Side-chain swaps in a minibinder against a nuclear transport factor 2 family protein

The target was a bacterial nuclear transport factor 2 family protein.

Target sequence: MGTQVDDEAQILRLDNEWNEAYRGHDRAPLAHILAEDFTGWTALNEPISKALLMINPSGHEVVKSVTFSEQLVRVFGDTGISRGRLRLGLEDGRIVIDQRFLRVWARRDGVWRAVSVAVTPVVA

Starting binder: MLEVKARNEGDRVIFTFPDKVVIAKPEDGELKIYEAPKDQTGEENFKPLKDPEYLAVVSAHFMG

In silico complex, binder last:
Amino acid sequence: MGTQVDDEAQILRLDNEWNEAYRGHDRAPLAHILAEDFTGWTALNEPISKALLMINPSGHEVVKSVTFSEQLVRVFGDTGISRGRLRLGLEDGRIVIDQRFLRVWARRDGVWRAVSVAVTPVVA
Amino acid sequence: MLEVKARNEGDRVIFTFPDKVVIAKPEDGELKIYEAPKDQTGEENFKPLKDPEYLAVVSAHFMG
């Protein structure tokens, strides 16, 4: 049904849509991106759920830039990963958050969804 | 910059900074972000968090 190239392209599209949900401050697309059993680890070593990731925190408008880099996608049958780097900047141009993440994807009943994420801070 | 710890507490996330506590609390489809003094963390002491640097640190917790 799907090929390796098709699977990588699908994860890449979902990964980019996830990043755009953060950049555009509209998390509604996470409903189809995240699995119902999604669970992740934050940079502060706490579990985080799909429900919490789908809600924008109030006051988010102080974040004037959300940039992504270092994207890589790999597929291993019905499992995939993506990883990247996220930076948050304030109005004055300072970057106040710099973190890397690893997302884990699973194909179930022909549909790719993220099942987990782990985040680590980038230490300069 | 700011040393911070996070702890899930029911439907809330509690962020402990050296100088204050910050509370992320779901309310009517939003995630409201409050601050309170460390020694006065009852809900009557919550006020909206306004400092951009603290807000960015807290916002990153819900990004990945």

All structures and binding outcomes described here were computed, and none was measured by experiment.

1. With lysine in place of binder Arg7 and valine in place of Asn8, the modelled complex seemed more loosely bound than the starting design, which remained the baseline. On the binder's first strand, Val8 kept a backbone hydrogen bond to target Glu46 but lost asparagine's side-chain bonds to target Glu46 and Pro47. Position 7 only grazed the target either way. Neither swap could be blamed alone.

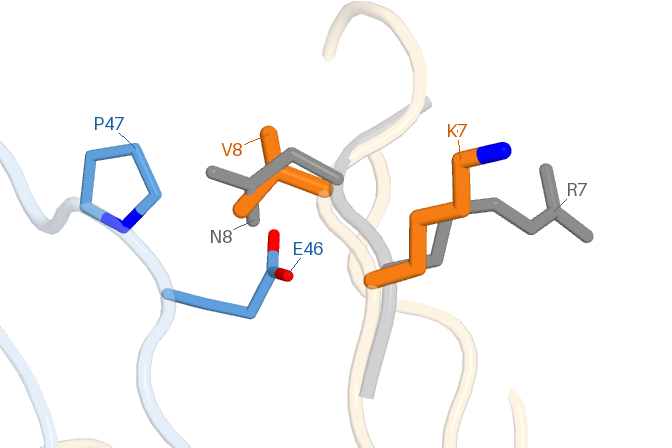
Valine in place of Asn8 and lysine in place of Arg7, with old side chains gray, new ones orange, and target Glu46 and Pro47 blue. These views use one predicted model apiece and draw its polar contacts as dashes; the description keeps to bonds found in a majority of the models.

2. The binder with asparagine in place of Ala6 was predicted to fall far short of the baseline. This strand position still lay against target Leu44 and gained a hydrogen bond to the backbone of target Asn45, but binder Leu31 and His61 each lost packing. The larger, polar side chain may have unsettled the fit.

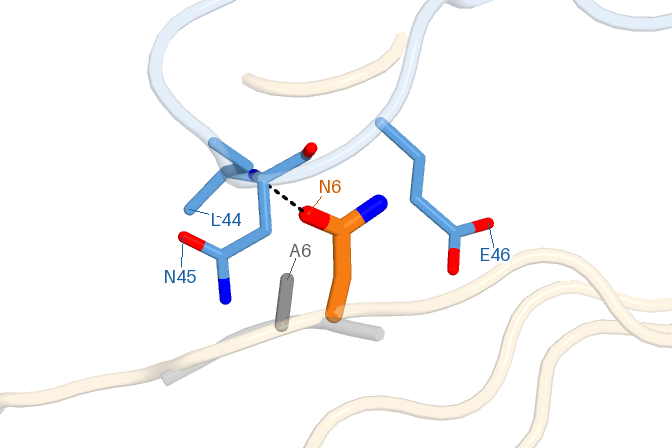
Asparagine in place of Ala6, beside target Leu44, Asn45 and Glu46.

3. Predicted binding was preserved with isoleucine in place of Leu31, and the swap was not kept. On the binder's fourth strand, both isomers rested on target Ile55 and Pro57 and bonded to target Ser58 through the backbone, so the branching seemed to matter little.

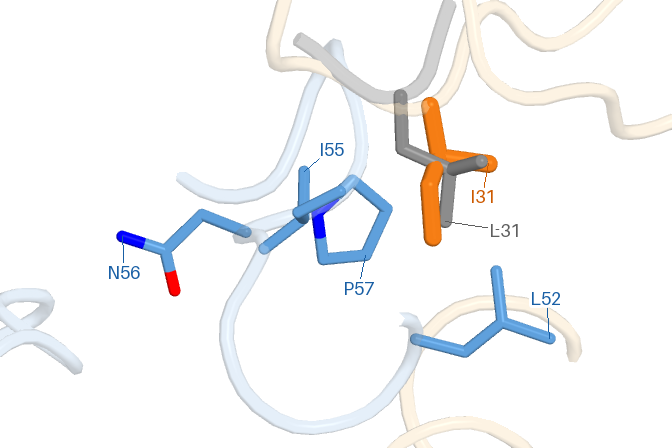
Isoleucine in place of Leu31, near target Ile55, Asn56 and Pro57.

4. With serine in place of Lys32 and isoleucine in place of Phe62, the computed complex seemed much more loosely bound. Lys32 had only brushed target Ser58, whereas Phe62, in the binder's helix, had packed against target Ile48 and Pro57. Losing the ring was the likelier cause, but the swaps came together and the variant could not be placed reliably.

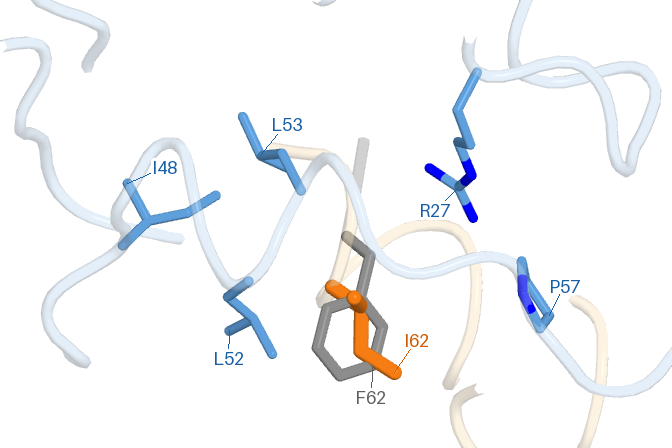
Isoleucine in place of Phe62, among target Arg27, Ile48, Leu52 and Pro57.

5. The binder with leucine in place of Pro52 underperformed the baseline in the prediction. In the helix, proline had touched target Val62 and Leu90, while leucine reached only Val62. The compact ring perhaps suited this hydrophobic patch better than a longer, flexible chain.

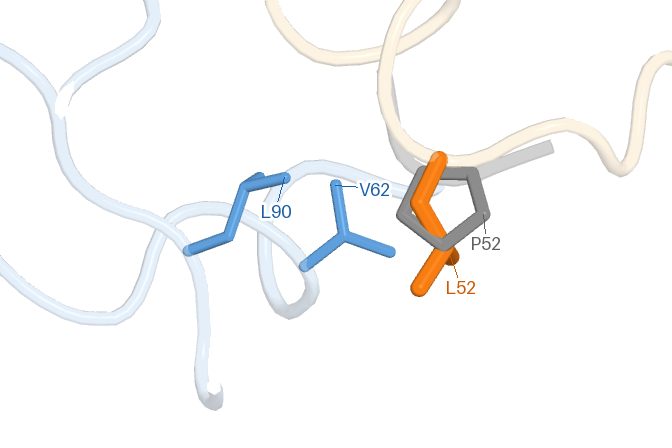
Leucine in place of Pro52, beside target Val62 and Leu90.

6. Predicted binding was improved with valine in place of Ala56, and this variant became the baseline. From the helix, alanine had scarcely reached a hydrophobic cluster on the target. Valine packed against target Val63, Leu88, Leu90 and Val96, although binder Pro52 lost touch with Leu90. The added methyl groups probably filled spare room.

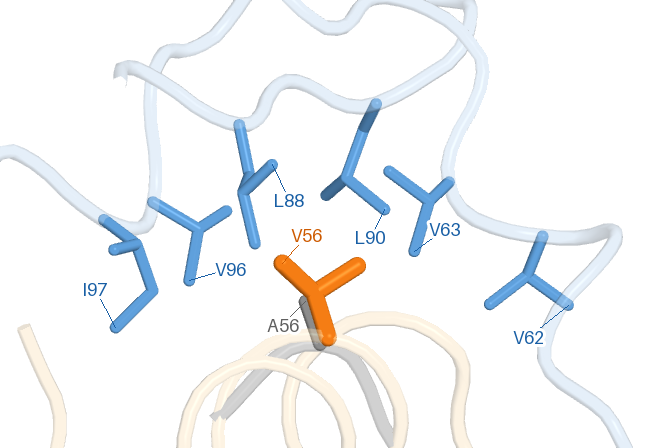
Valine in place of Ala56, among target Val63, Leu88, Leu90 and Val96.

7. With phenylalanine in place of Met63, the modelled complex seemed far more loosely bound. In the binder's tail, both residues contacted target Tyr22, Leu86 and Leu88, but the backbone hydrogen bond to target Gln99 disappeared. Flexible methionine may fit this site in a way that a rigid ring cannot without moving the main chain.

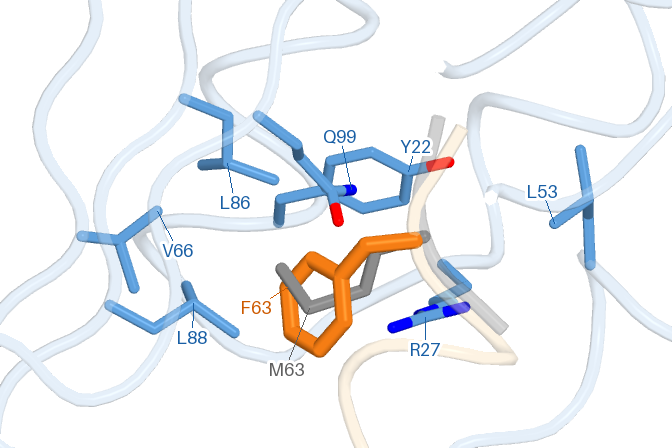
Phenylalanine in place of Met63, among target Tyr22, Leu86, Leu88 and Gln99.

8. The binder with asparagine in place of Lys32 and aspartate in place of Glu53 was predicted to trail the baseline by a wide margin. Glu53, on the helix, had formed a salt bridge with target Arg94 and leaned on target Val96. Aspartate might be too short to do both, but no dependable pose emerged, and the swap at position 32 could also have contributed.

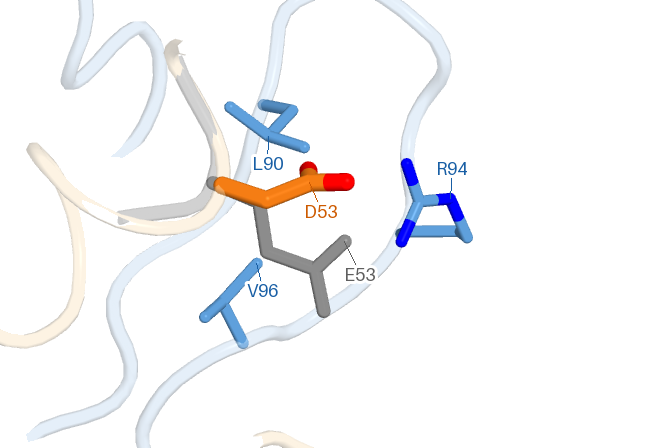
Aspartate in place of Glu53, overlaid on the baseline pose near target Leu90, Arg94 and Val96.

9. Computed binding was severely impaired with glutamine in place of Phe62. In the baseline, Phe62 lay against target Ile48 and Leu52, with its backbone bonded to target Arg27. Glutamine hydrogen-bonded to the target backbone at Leu52 and Ile55 but let go of Ile48 and Arg27. New polar bonds apparently could not replace a ring on this hydrophobic surface.

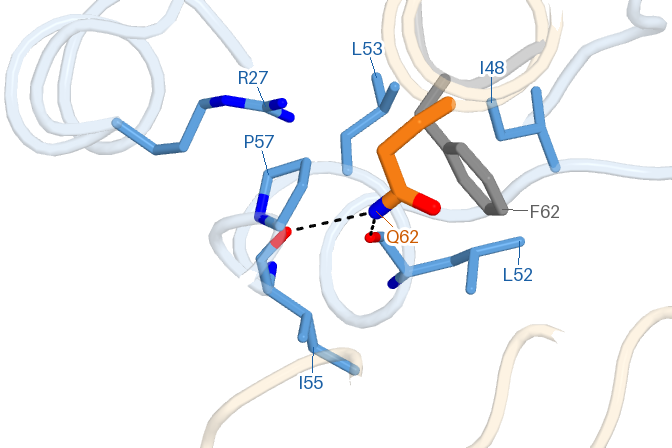
Glutamine in place of Phe62, among target Arg27, Ile48, Leu52 and Ile55.

10. With tyrosine in place of Ser59, the predicted complex seemed about as tightly bound, and serine was retained. This helix position had hardly met the target, whereas tyrosine hydrogen-bonded to target His25, Arg27 and Asn56 and packed against His25, Pro57, His60 and Val63. Binder Asn8, Ile33 and Val56 each lost contact, possibly cancelling the gain.

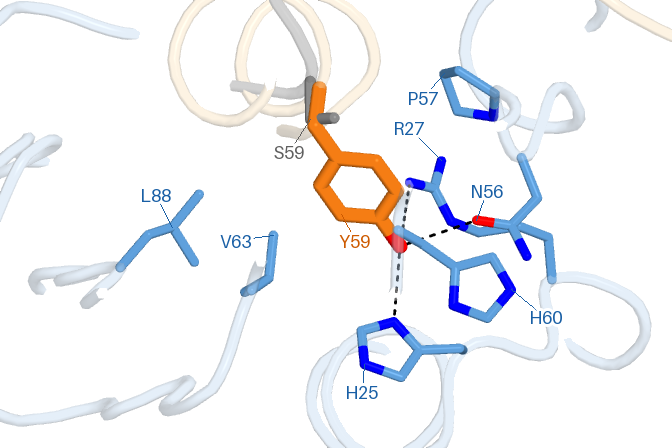
Tyrosine in place of Ser59, among target His25, Arg27, Asn56 and Pro57.

11. The binder with glutamate in place of Met63 was expected to bind far less well than the baseline. Glutamate made a salt bridge with target Arg27 and stayed on Tyr22, but gave up target Leu86, Leu88 and Gln99. A charged group was probably ill suited to the leucine-lined site.

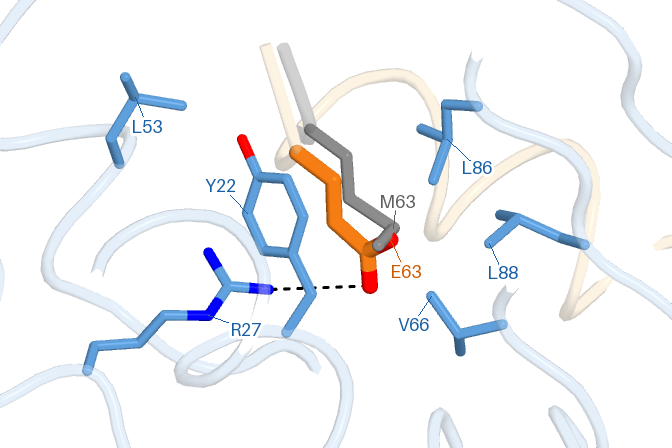
Glutamate in place of Met63, near target Tyr22, Arg27, Leu86 and Leu88.

12. With methionine in place of Ile33 and alanine in place of Val56, predicted binding was preserved, and neither swap was kept. Alanine surrendered valine's hydrophobic packing, while Met33, on the fourth strand, stayed on target Pro57 but lost a backbone bond to Ser58. New contacts from binder Pro26, Glu30 and Leu31 to the same target loop may have compensated.

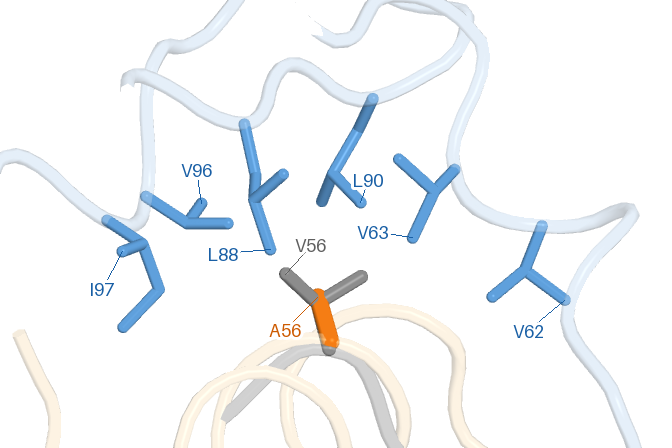
Alanine in place of Val56, among target Val63, Leu88, Leu90 and Val96.

13. With phenylalanine in place of Ile33 and proline in place of Gly64, the modelled complex seemed more tightly bound, and both swaps entered the baseline. The terminal proline kept glycine's backbone bonds to target Tyr22 and Arg103 and added packing against target Leu53 and Val117. Phe33 stayed on target Pro57 without the bond to Ser58, and binder Leu31 gained a backbone bond to target Asn56. Proline plausibly supplied nonpolar surface and stiffness, but the credit could not be divided.

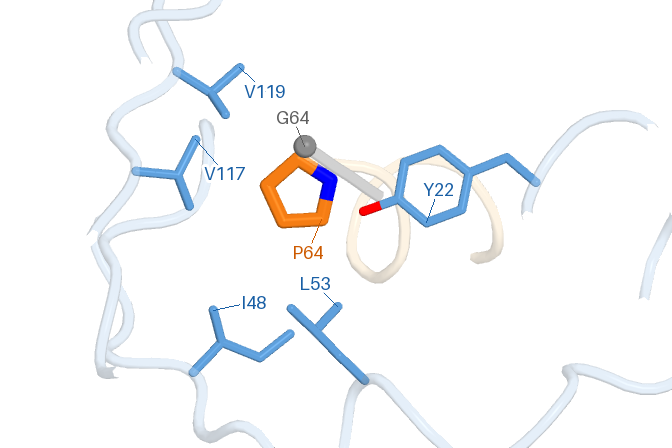
Proline in place of Gly64, near target Tyr22, Leu53 and Val117.

14. The binder with valine in place of Ala60 fell far below the baseline in predicted binding. Alanine, on the helix, had touched target Ile97, and valine also reached target Ala43 and Leu44. However, binder Asn8, Glu53 and Val56 each lost an interaction, suggesting that the extra bulk displaced the helix.

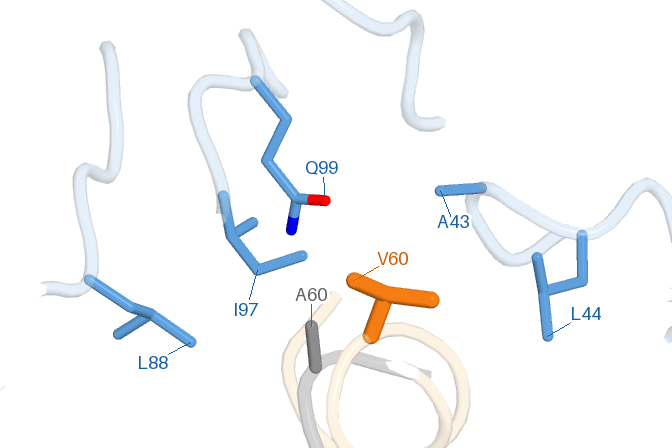
Valine in place of Ala60, beside target Ala43, Leu44 and Ile97.

15. With isoleucine in place of Ser59, computed binding was improved, and the variant became the baseline. Serine had made no lasting contact, whereas isoleucine settled against target Pro57. Binder Glu30 gained packing with target Ser58, and binder His61 lost it with target Glu46. Isoleucine seemingly covered the proline with less disturbance than tyrosine had caused.

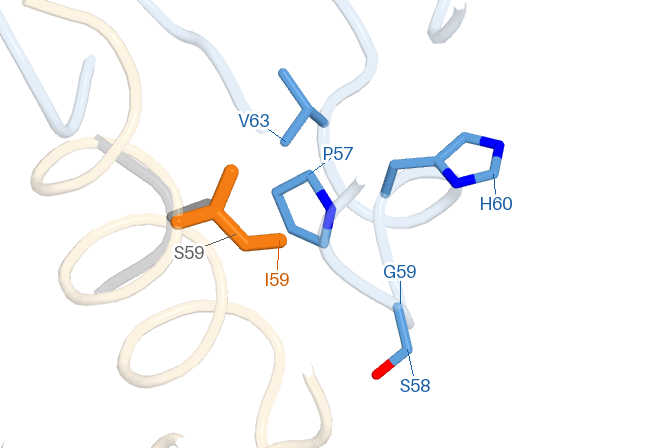
Isoleucine in place of Ser59, near target Pro57, Ser58 and Val63.

16. With isoleucine in place of Ala60 and aspartate in place of Phe62, the predicted complex seemed much more loosely bound. There was no trustworthy pose to inspect. Either swap could have been responsible, since one enlarged the residue facing target Ile97 and the other put a charge where a ring had met target Ile48 and Leu52.

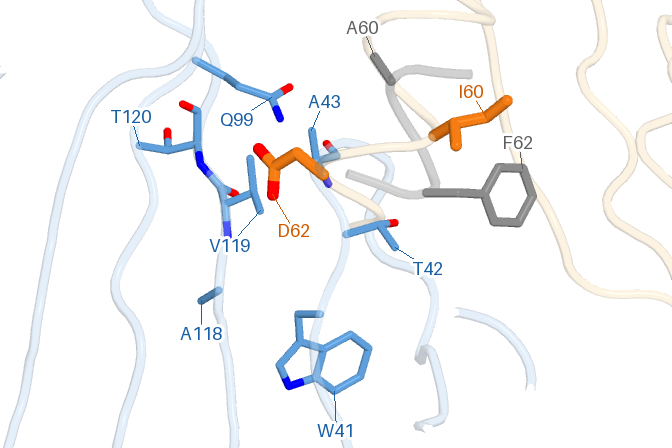
Isoleucine in place of Ala60 and aspartate in place of Phe62, overlaid on the baseline pose with target Thr42, Gln99 and Val119.

17. The binder with tyrosine in place of Phe62 roughly matched the baseline in the prediction and was set aside. Tyrosine kept the contacts with target Ile48 and Arg27 but not Leu52, and binder Pro64 lost its bond to target Arg103. Binder Leu31 and His61 regained packing. Either aromatic ring appeared adequate.

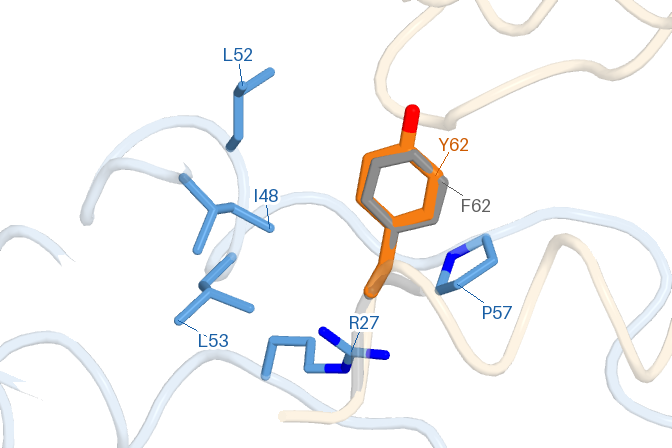
Tyrosine in place of Phe62, among target Arg27, Ile48 and Leu52.

18. With glutamine in place of Asn8, modelled binding was preserved, and the baseline stood. Like valine earlier, glutamine kept only the backbone bond to target Glu46, while binder Met1 and His61 gained packing. Asparagine's side-chain bonds thus seemed dispensable, and their loss alone did not explain the first variant.

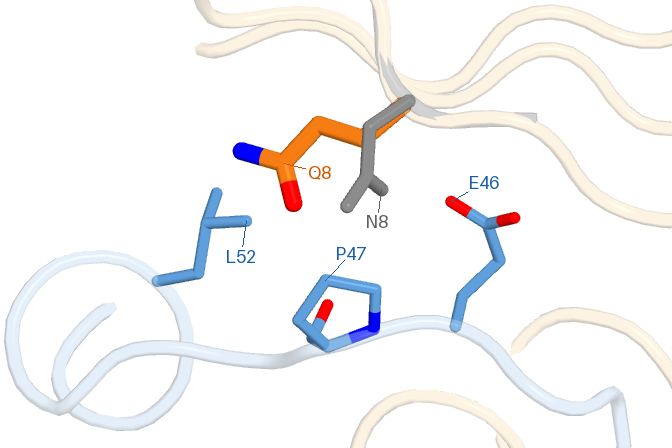
Glutamine in place of Asn8, near target Glu46, Pro47 and Leu52.

The best design was variant 15, which carried Phe33, Val56, Ile59 and Pro64. It was predicted to bind far better than the starting binder, with a confidently modelled interface.

Final binder: MLEVKARNEGDRVIFTFPDKVVIAKPEDGELKFYEAPKDQTGEENFKPLKDPEYLVVVIAHFMP

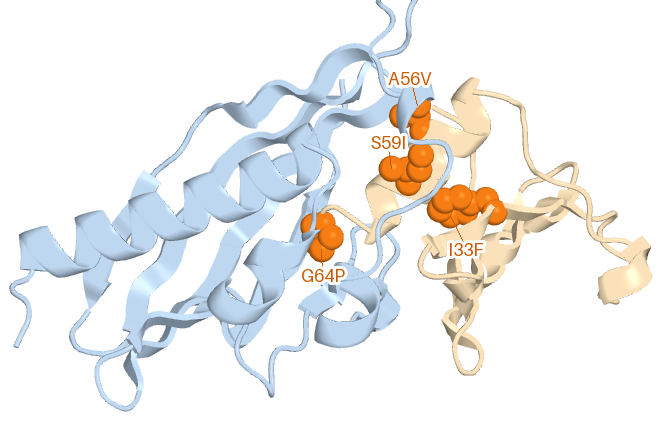
The final complex, with the target pale blue, the binder pale orange and the side chains that differ from the start as orange spheres.

The predictions favored a binder whose helix and tail laid closely fitted nonpolar groups on the target: proline at 52, valine at 56, isoleucine at 59, a small alanine at 60, an aromatic ring at 62 and flexible methionine at 63. Phe33 and Pro64 were favored as a pair. Around these, the best model retained binder Ala6 against target Leu44, binder Glu53 paired with target Arg94, binder His61 bonded to target Thr42, and backbone hydrogen bonds from binder positions 8, 31 and 62 to 64.

The predictions disfavored the larger residues tried at 6, 52 and 60, glutamine at 62, and phenylalanine or glutamate at 63. Added hydrogen bonds or a salt bridge did not rescue variants that gave up hydrophobic packing at 62 or 63.